# Substitutions in a minibinder against a bacterial iron-sulfur cluster assembly protein

The target was a bacterial iron-sulfur cluster assembly protein.

Target sequence: MAAQFPIPGIHLSDSARKGLLDAPAGGQPAISGAFDIQQVLDLLRTVYDPEIPVNVVDLGLIYQCEARPIADGGQRVAIKMSMTAPGCGMGDVLKEEARAKVQTLPGVSQVEIEIVWEPPWDQSRMSEAARLQLGLL

Starting minibinder sequence: SRARKRAKARRALAYAREELAAHGLDTEEARRRLDEAERAIESGELVKHAGIPLGPGSVLMSQLHRLEPSFRSPEQRRAFREIRAEVSRILRQ

Predicted complex (target, then binder):
């Protein structure tokens, strides 16, 4: 039960479907199977917020997660991630941890993570599992 | 149930202090953060962050997550992460 997606507020695009039909001519073929964006989310579940000890996916901090094929045959992953409160100073550390983990996925060539503040995060974005873990239900 | 959560947090804190010292990771910052966690555990009051009340185990875990960047070597961070994982396991018992 606790592992169930979807997570409120995440907008996912499967740009790998669009990119498979446009594989680069003359280069190494793009990964012919669809890139599974779920692998990115699964790695992000190992990244924990420093203030509320719950992973960033279950907290609802991942606002956008997209993958697009690029000319080298791999994927460019773009993530928009928020924080539970402004001004803590840990945002760069959290961003780098997430970037480094996602970069390890087979087929990922580039990772770009942007810290965003709009809309402001609030606890309604947390998964049911996170609410149960924190005793909010 | 509050008494049980507090007792569990005390055990987890004691484990963290002992293991950090055993691995040479009981830096001044580590002691400061664990002292802060201890004060929250002993007060019995919930600590709020972003409107969310945090129990004593969550406060301890938050301090441990915030401590990790203070360790510079990958070996130190790996040892620390193992200690933190065990603290988390103690809190779930």

All structures and binding effects described here were computed, not measured.

## Mutant 1: p.Ser62Pro and p.Arg66Phe

In binder helix 3, Ser62 hydrogen-bonded to the backbone of target Pro50 and Glu51, while Arg66 lay against that proline and formed a salt bridge with that glutamate. Benchmarked against the starting design, the first baseline, the mutant ranked lower for predicted binding and was dropped.

It could not be placed reliably on the target. Proline may have distorted the helix, and neither new side chain could replace the polar bonds, but the two effects were not separated.

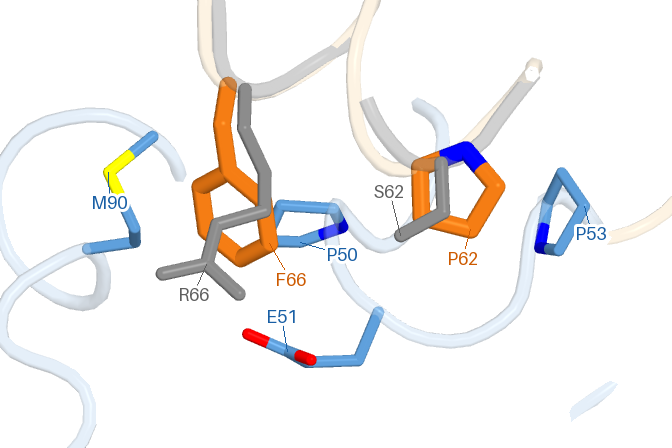
Substitutions p.Ser62Pro and p.Arg66Phe laid onto the earlier pose, with old side chains gray, new ones orange, and target Pro50, Glu51, Pro53 and Met90 blue. Here and below, any dashes link polar atoms that lie close in one sampled model; only those that persist from model to model count as bonds in the text.

## Mutant 2: p.His65Tyr and p.Pro69Ala

Also in helix 3, binder His65 rested against target Tyr48, and binder Pro69 against target Val93. Predicted binding went down with this pair, so the baseline stood.

The modelled complex was uncertain. Tyrosine may have been too long for the site, or alanine too small to cover the valine.

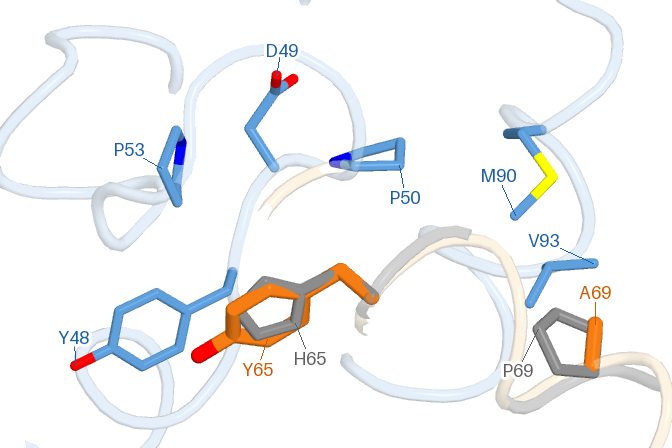
Substitutions p.His65Tyr and p.Pro69Ala laid onto the earlier pose, near target Tyr48, Pro50, Met90 and Val93.

## Mutant 3: p.Ile52Leu

Binder Ile52, in strand 2, nestled among target Gln123, Met126 and Leu136. The mutant was logged as likely looser than the baseline in the prediction, and was set aside.

No dependable binding geometry emerged. Leucine matches isoleucine in size and hydrophobicity, which suggested that the branching of the side chain mattered.

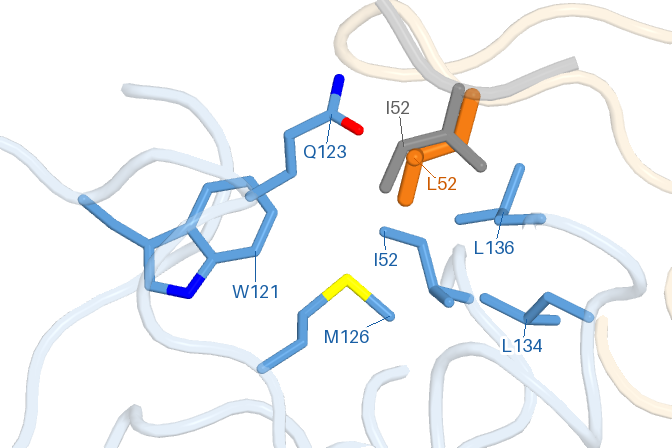
Substitution p.Ile52Leu with target Trp121, Gln123, Met126 and Leu136.

## Mutant 4: p.Gly51Leu and p.Ser62Lys

Gly51, in a binder loop, only grazed target Gln123, while binder Ser62 bonded to the target backbone at Pro50 and Glu51. In comparison to the baseline, the mutant showed a loss of predicted affinity and was not kept.

Its contacts could not be assigned with confidence. Leucine may have restricted a turn that needed glycine, or lysine may have overshot the backbone that serine reached.

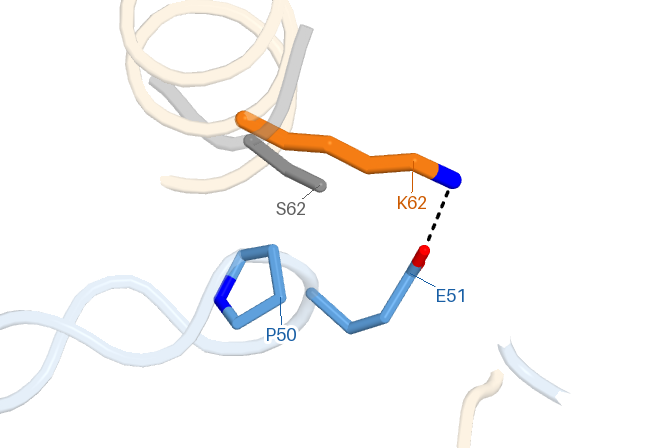
Substitution p.Ser62Lys with target Pro50 and Glu51.

## Mutant 5: p.His49Asn

Binder His49, in strand 1, touched target Glu51 and Ile52 and hydrogen-bonded to target Thr84. Computed binding after the substitution was far worse than that of the baseline, which was retained.

The model gave no trustworthy arrangement. Asparagine can form hydrogen bonds too, but it probably lacked the reach and surface of histidine.

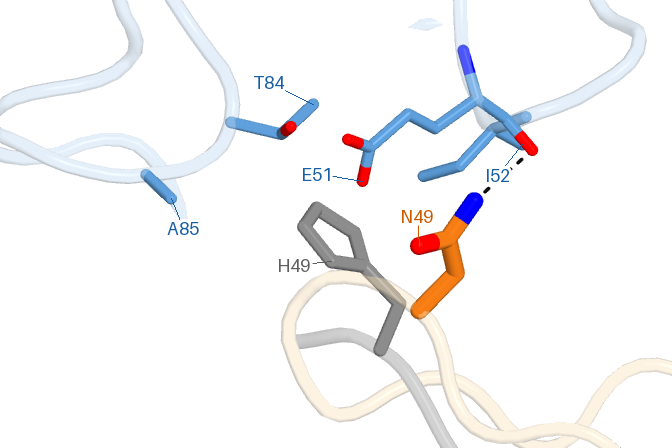
Substitution p.His49Asn with target Glu51, Ile52, Thr84 and Ala85.

## Mutant 6: p.Leu54Ile

Binder Leu54, in strand 2, made only glancing contact with target Glu51 and Leu134. Against the target, the mutant was predicted to perform worse than the baseline, and it was discarded.

Its placement was unresolved, and the faint original contacts did not explain the loss.

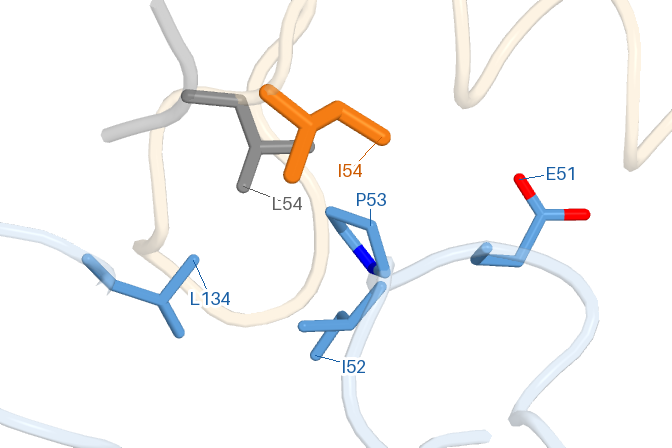
Substitution p.Leu54Ile with target Glu51, Ile52, Pro53 and Leu134.

## Mutant 7: p.Ala50Leu

Binder loop residue Ala50 brushed target Thr84, Trp121 and Gln123. Benchmarked against the baseline, the mutant ranked far lower for predicted binding and was dropped.

No reliable complex was obtained. With the target already close to alanine's methyl group, there was probably too little room for leucine.

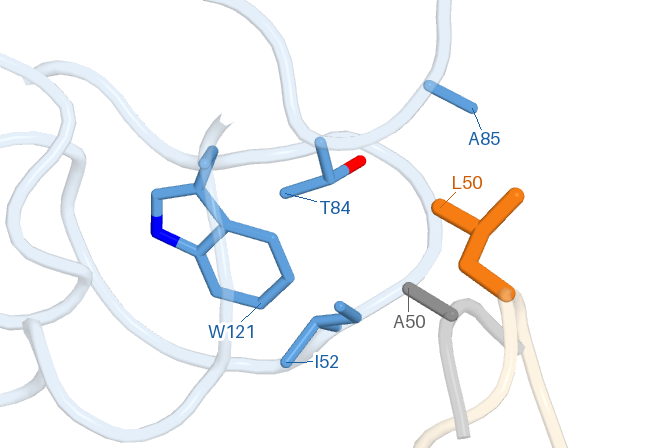
Substitution p.Ala50Leu with target Ile52, Thr84, Ala85 and Trp121.

## Mutant 8: p.His49Arg and p.Ser88Arg

Binder His49 contacted target Glu51, Ile52 and Thr84, whereas Ser88, in binder helix 4, had no lasting target partner. Predicted binding went up sharply, and both substitutions entered the baseline.

Arg49 formed a salt bridge with target Glu51 and a hydrogen bond to its backbone. Arg88 reached target Tyr48, and binder Ile52 gained contact with the target's own Ile52. The long arginines plausibly supplied a complementary charge at one site and a broad surface for an aromatic ring at the other, although this mutant could not divide the credit.

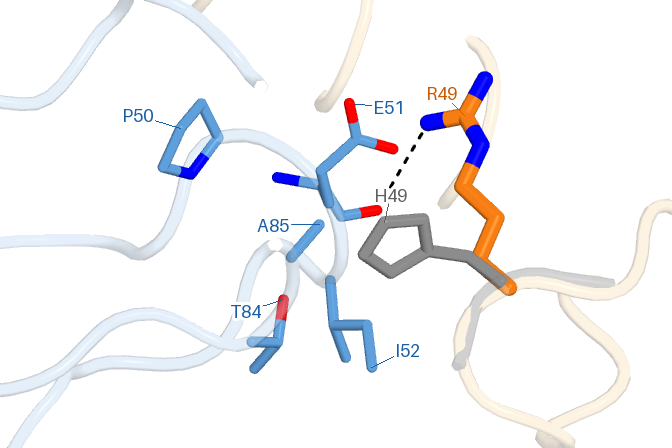
Substitution p.His49Arg with target Pro50, Glu51, Ile52 and Thr84.

## Mutant 9: p.Met61Gln and p.Arg88Asn

Binder Met61, in helix 3, leaned on target Pro53, and binder Arg88 on target Tyr48. The prediction marked this mutant as likely far looser than the baseline, and it was not kept.

Gln61 still touched the proline, but Asn88 had no stable target contact. New contacts from binder Ala50 to target Thr84 and Trp121 evidently did not compensate. Losing the tyrosine contact seemed the likelier cause, though this pair alone could not establish that.

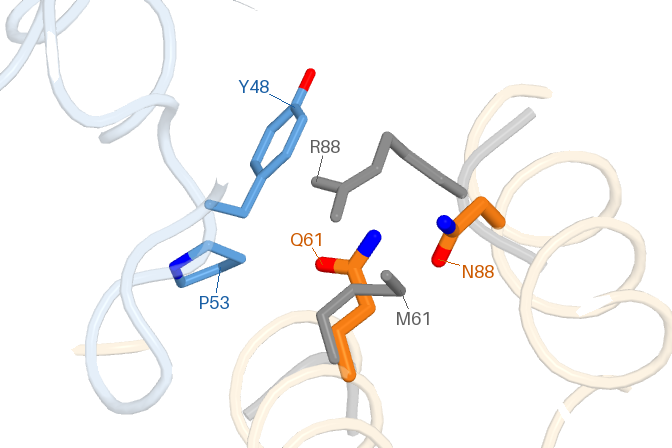
Substitutions p.Met61Gln and p.Arg88Asn with target Tyr48 and Pro53.

## Mutant 10: p.Pro53Asp and p.Arg92Tyr

Binder Pro53, in strand 2, skimmed target Leu134 and Leu136, and binder Arg92, in helix 4, lightly touched target Tyr48. In comparison to the baseline, the mutant showed essentially no change in predicted affinity and was not adopted.

Asp53 held no target contact, while Tyr92 settled against target Pro53. Binder Ala50 gained contact with target Trp121 and a backbone hydrogen bond to target Gln123, and binder Arg66 met target Met90. However, binder Ile52 lost target Gln123 and Met126, and binder Ser58 lost target Pro53. The gains and losses may have cancelled.

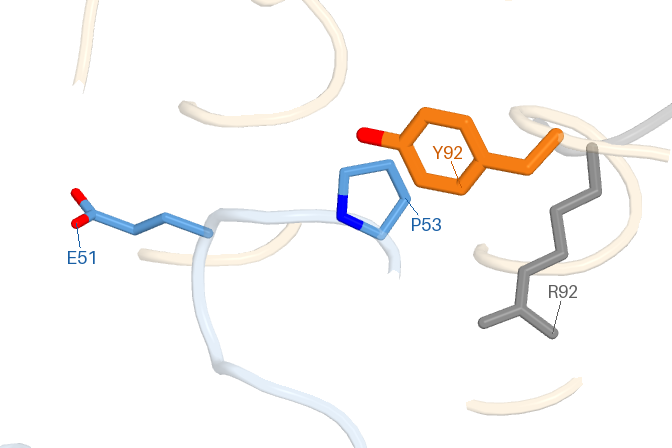
Substitution p.Arg92Tyr with target Glu51 and Pro53, the old binder laid onto the new pose.

## Mutant 11: p.Met61Gln

Binder Met61, which lay against target Pro53, was now changed alone. The mutant was predicted to perform better against the target and became the baseline.

Gln61 kept the proline contact, binder His65 gained target Met90, and binder Glu68 no longer sat near the like-charged target Glu97. A small repositioning may therefore have improved packing and eased repulsion. The result also pointed to p.Arg88Asn as the damaging substitution in mutant 9.

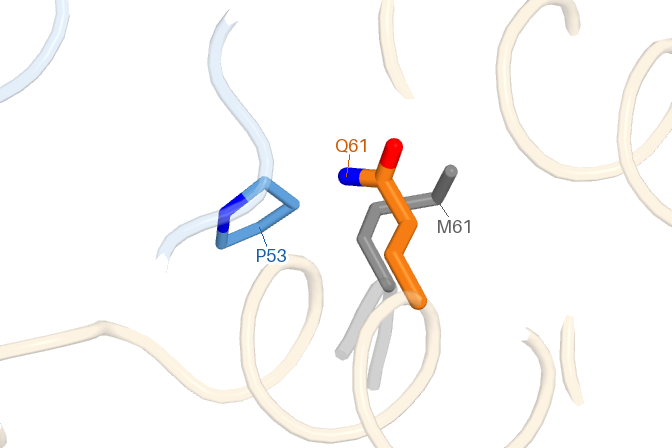
Substitution p.Met61Gln with target Pro53.

## Mutant 12: p.Leu46Ala and p.Ser58Ala

Binder loop residue Leu46 had no persistent target contact, and Ser58, in binder helix 3, touched target Pro53. Benchmarked against the baseline, the mutant ranked far lower for predicted binding and was discarded.

Ala58 kept the proline contact, and binder His65 gained a hydrogen bond to the backbone of target Tyr48, but binder Arg49 lost its packing against target Glu51. Leu46 may have supported the nearby strand bearing Arg49 from within the binder.

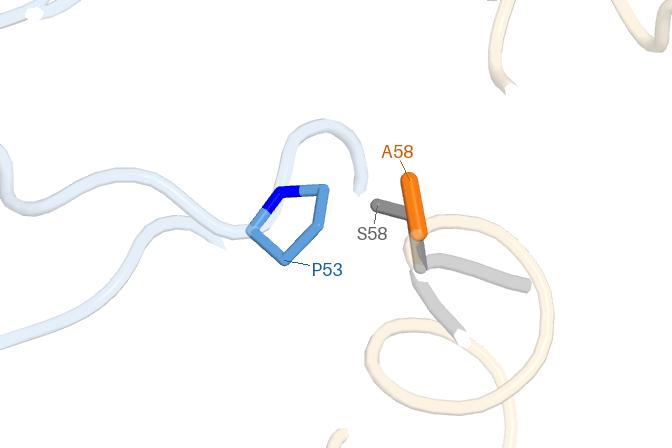
Substitution p.Ser58Ala with target Pro53.

## Mutant 13: p.Ser58Ala

Binder Ser58, beside target Pro53, was replaced on its own. Predicted binding stayed about the same, and the baseline was unchanged.

Alanine made the same contact, so the hydroxyl appeared dispensable. This implicated p.Leu46Ala, alone or in combination, in the loss seen with mutant 12.

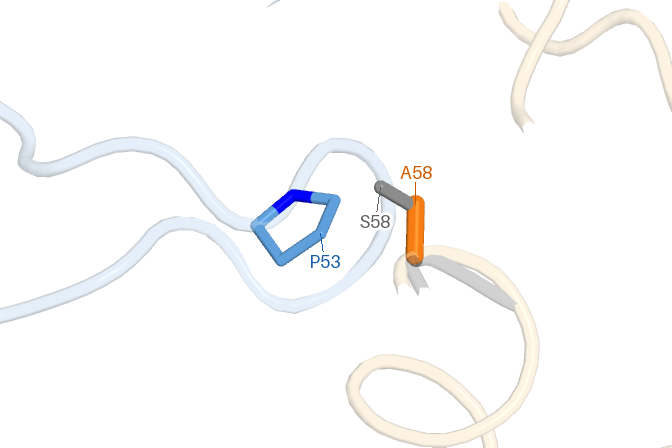
The single substitution p.Ser58Ala beside target Pro53.

## Mutant 14: p.Ala30Val

Ala30, in binder helix 2, made no sustained contact with the target. The mutant was logged as likely on par with the baseline in predicted binding and was not carried forward.

Val30 also stayed clear of the target, and the binder apparently accommodated the added bulk.

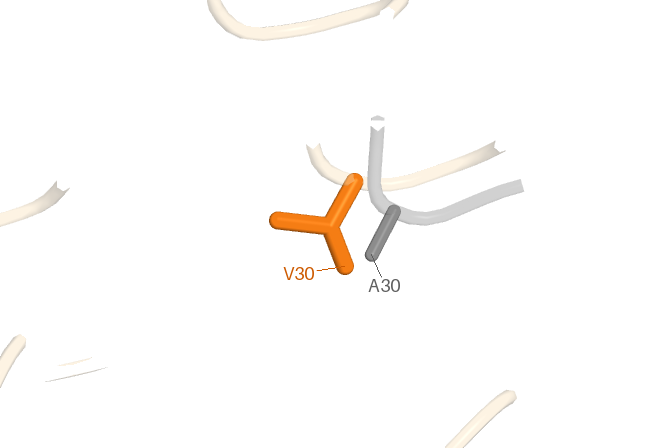
Substitution p.Ala30Val, with no target residue near enough to be drawn.

## Mutant 15: p.Ile52Gln and p.Arg92Met

In the baseline, binder Ile52 sat against target Gln123, Met126 and Leu136, and binder Arg92 hydrogen-bonded to target Tyr48. Computed binding after these substitutions was far worse, so both were dropped.

The binding geometry was uncertain. Glutamine brought a polar amide to a largely hydrophobic patch, and methionine could not donate arginine's hydrogen bond. Mutants 3 and 10 made position 52 the stronger suspect, but neither substitution was isolated.

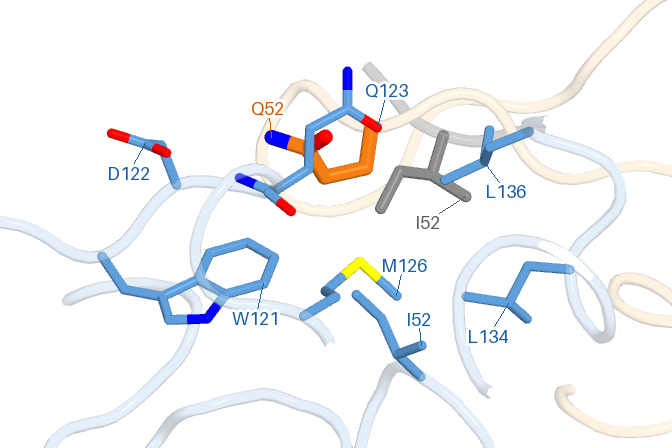
Substitution p.Ile52Gln with target Trp121, Gln123, Met126 and Leu136.

## Mutant 16: p.Ser58Ala and p.Glu82Asp

Binder Ser58 touched target Pro53, while Glu82, in binder helix 4, had no regular target partner. The mutant was predicted to perform on par with the baseline, which was retained.

Ala58 preserved the proline contact, and Asp82 remained unengaged. Binder Arg81 came to rest against target Glu97, but binder Glu68 also approached that negative charge, perhaps offsetting any benefit.

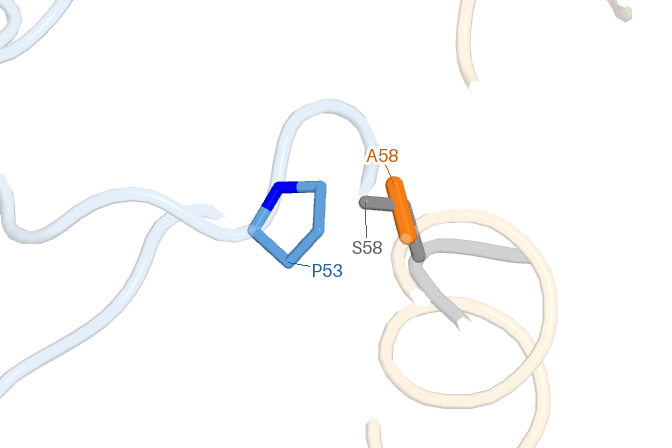
Substitution p.Ser58Ala next to target Pro53.

## The final design and what the target favored

The best design was mutant 11, carrying p.His49Arg, p.Met61Gln and p.Ser88Arg. Its predicted binding was far better than that of the starting design, and its interface was modelled with confidence.

Final sequence: SRARKRAKARRALAYAREELAAHGLDTEEARRRLDEAERAIESGELVKRAGIPLGPGSVLQSQLHRLEPSFRSPEQRRAFREIRAEVRRILRQ

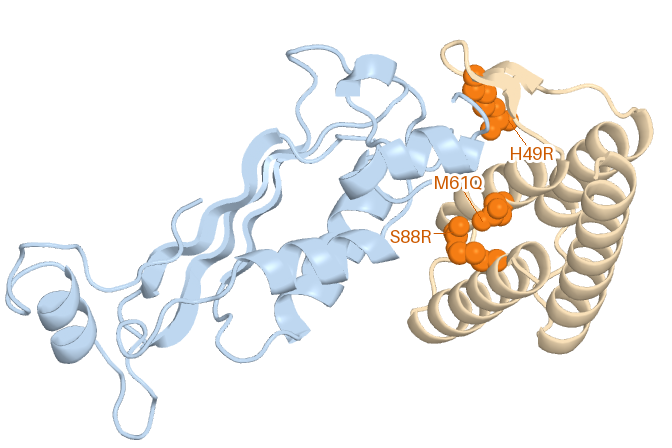
The final complex, with the target pale blue, the binder pale orange, and the side chains from p.His49Arg, p.Met61Gln and p.Ser88Arg as orange spheres.

The predictions favored a binder that surrounded the target loop from Tyr48 to Pro53. Target Glu51 was paired with positive charges from binder Arg49 and Arg66, and the backbone of target Pro50 with a short hydrogen-bond donor, binder Ser62. Target Tyr48 was met by binder His65 and the long side chains of Arg88 and Arg92. Beside target Pro53, glutamine was preferred to methionine at binder position 61, and either serine or alanine served at 58.

The models also favored keeping the hydrophobic contacts: binder Ile52, with its particular branching, against target Met126 and Leu136, and binder Pro69 against target Met90 and Val93.

Within the binder, they argued against a bulky residue at 50, a short asparagine at 49 or 88, and exchanging leucine and isoleucine at 52 or 54. Paired substitutions suggested further caution about replacing Ser62, making position 52 polar, or trimming Leu46, which seemed to matter despite having no steady contact with the target.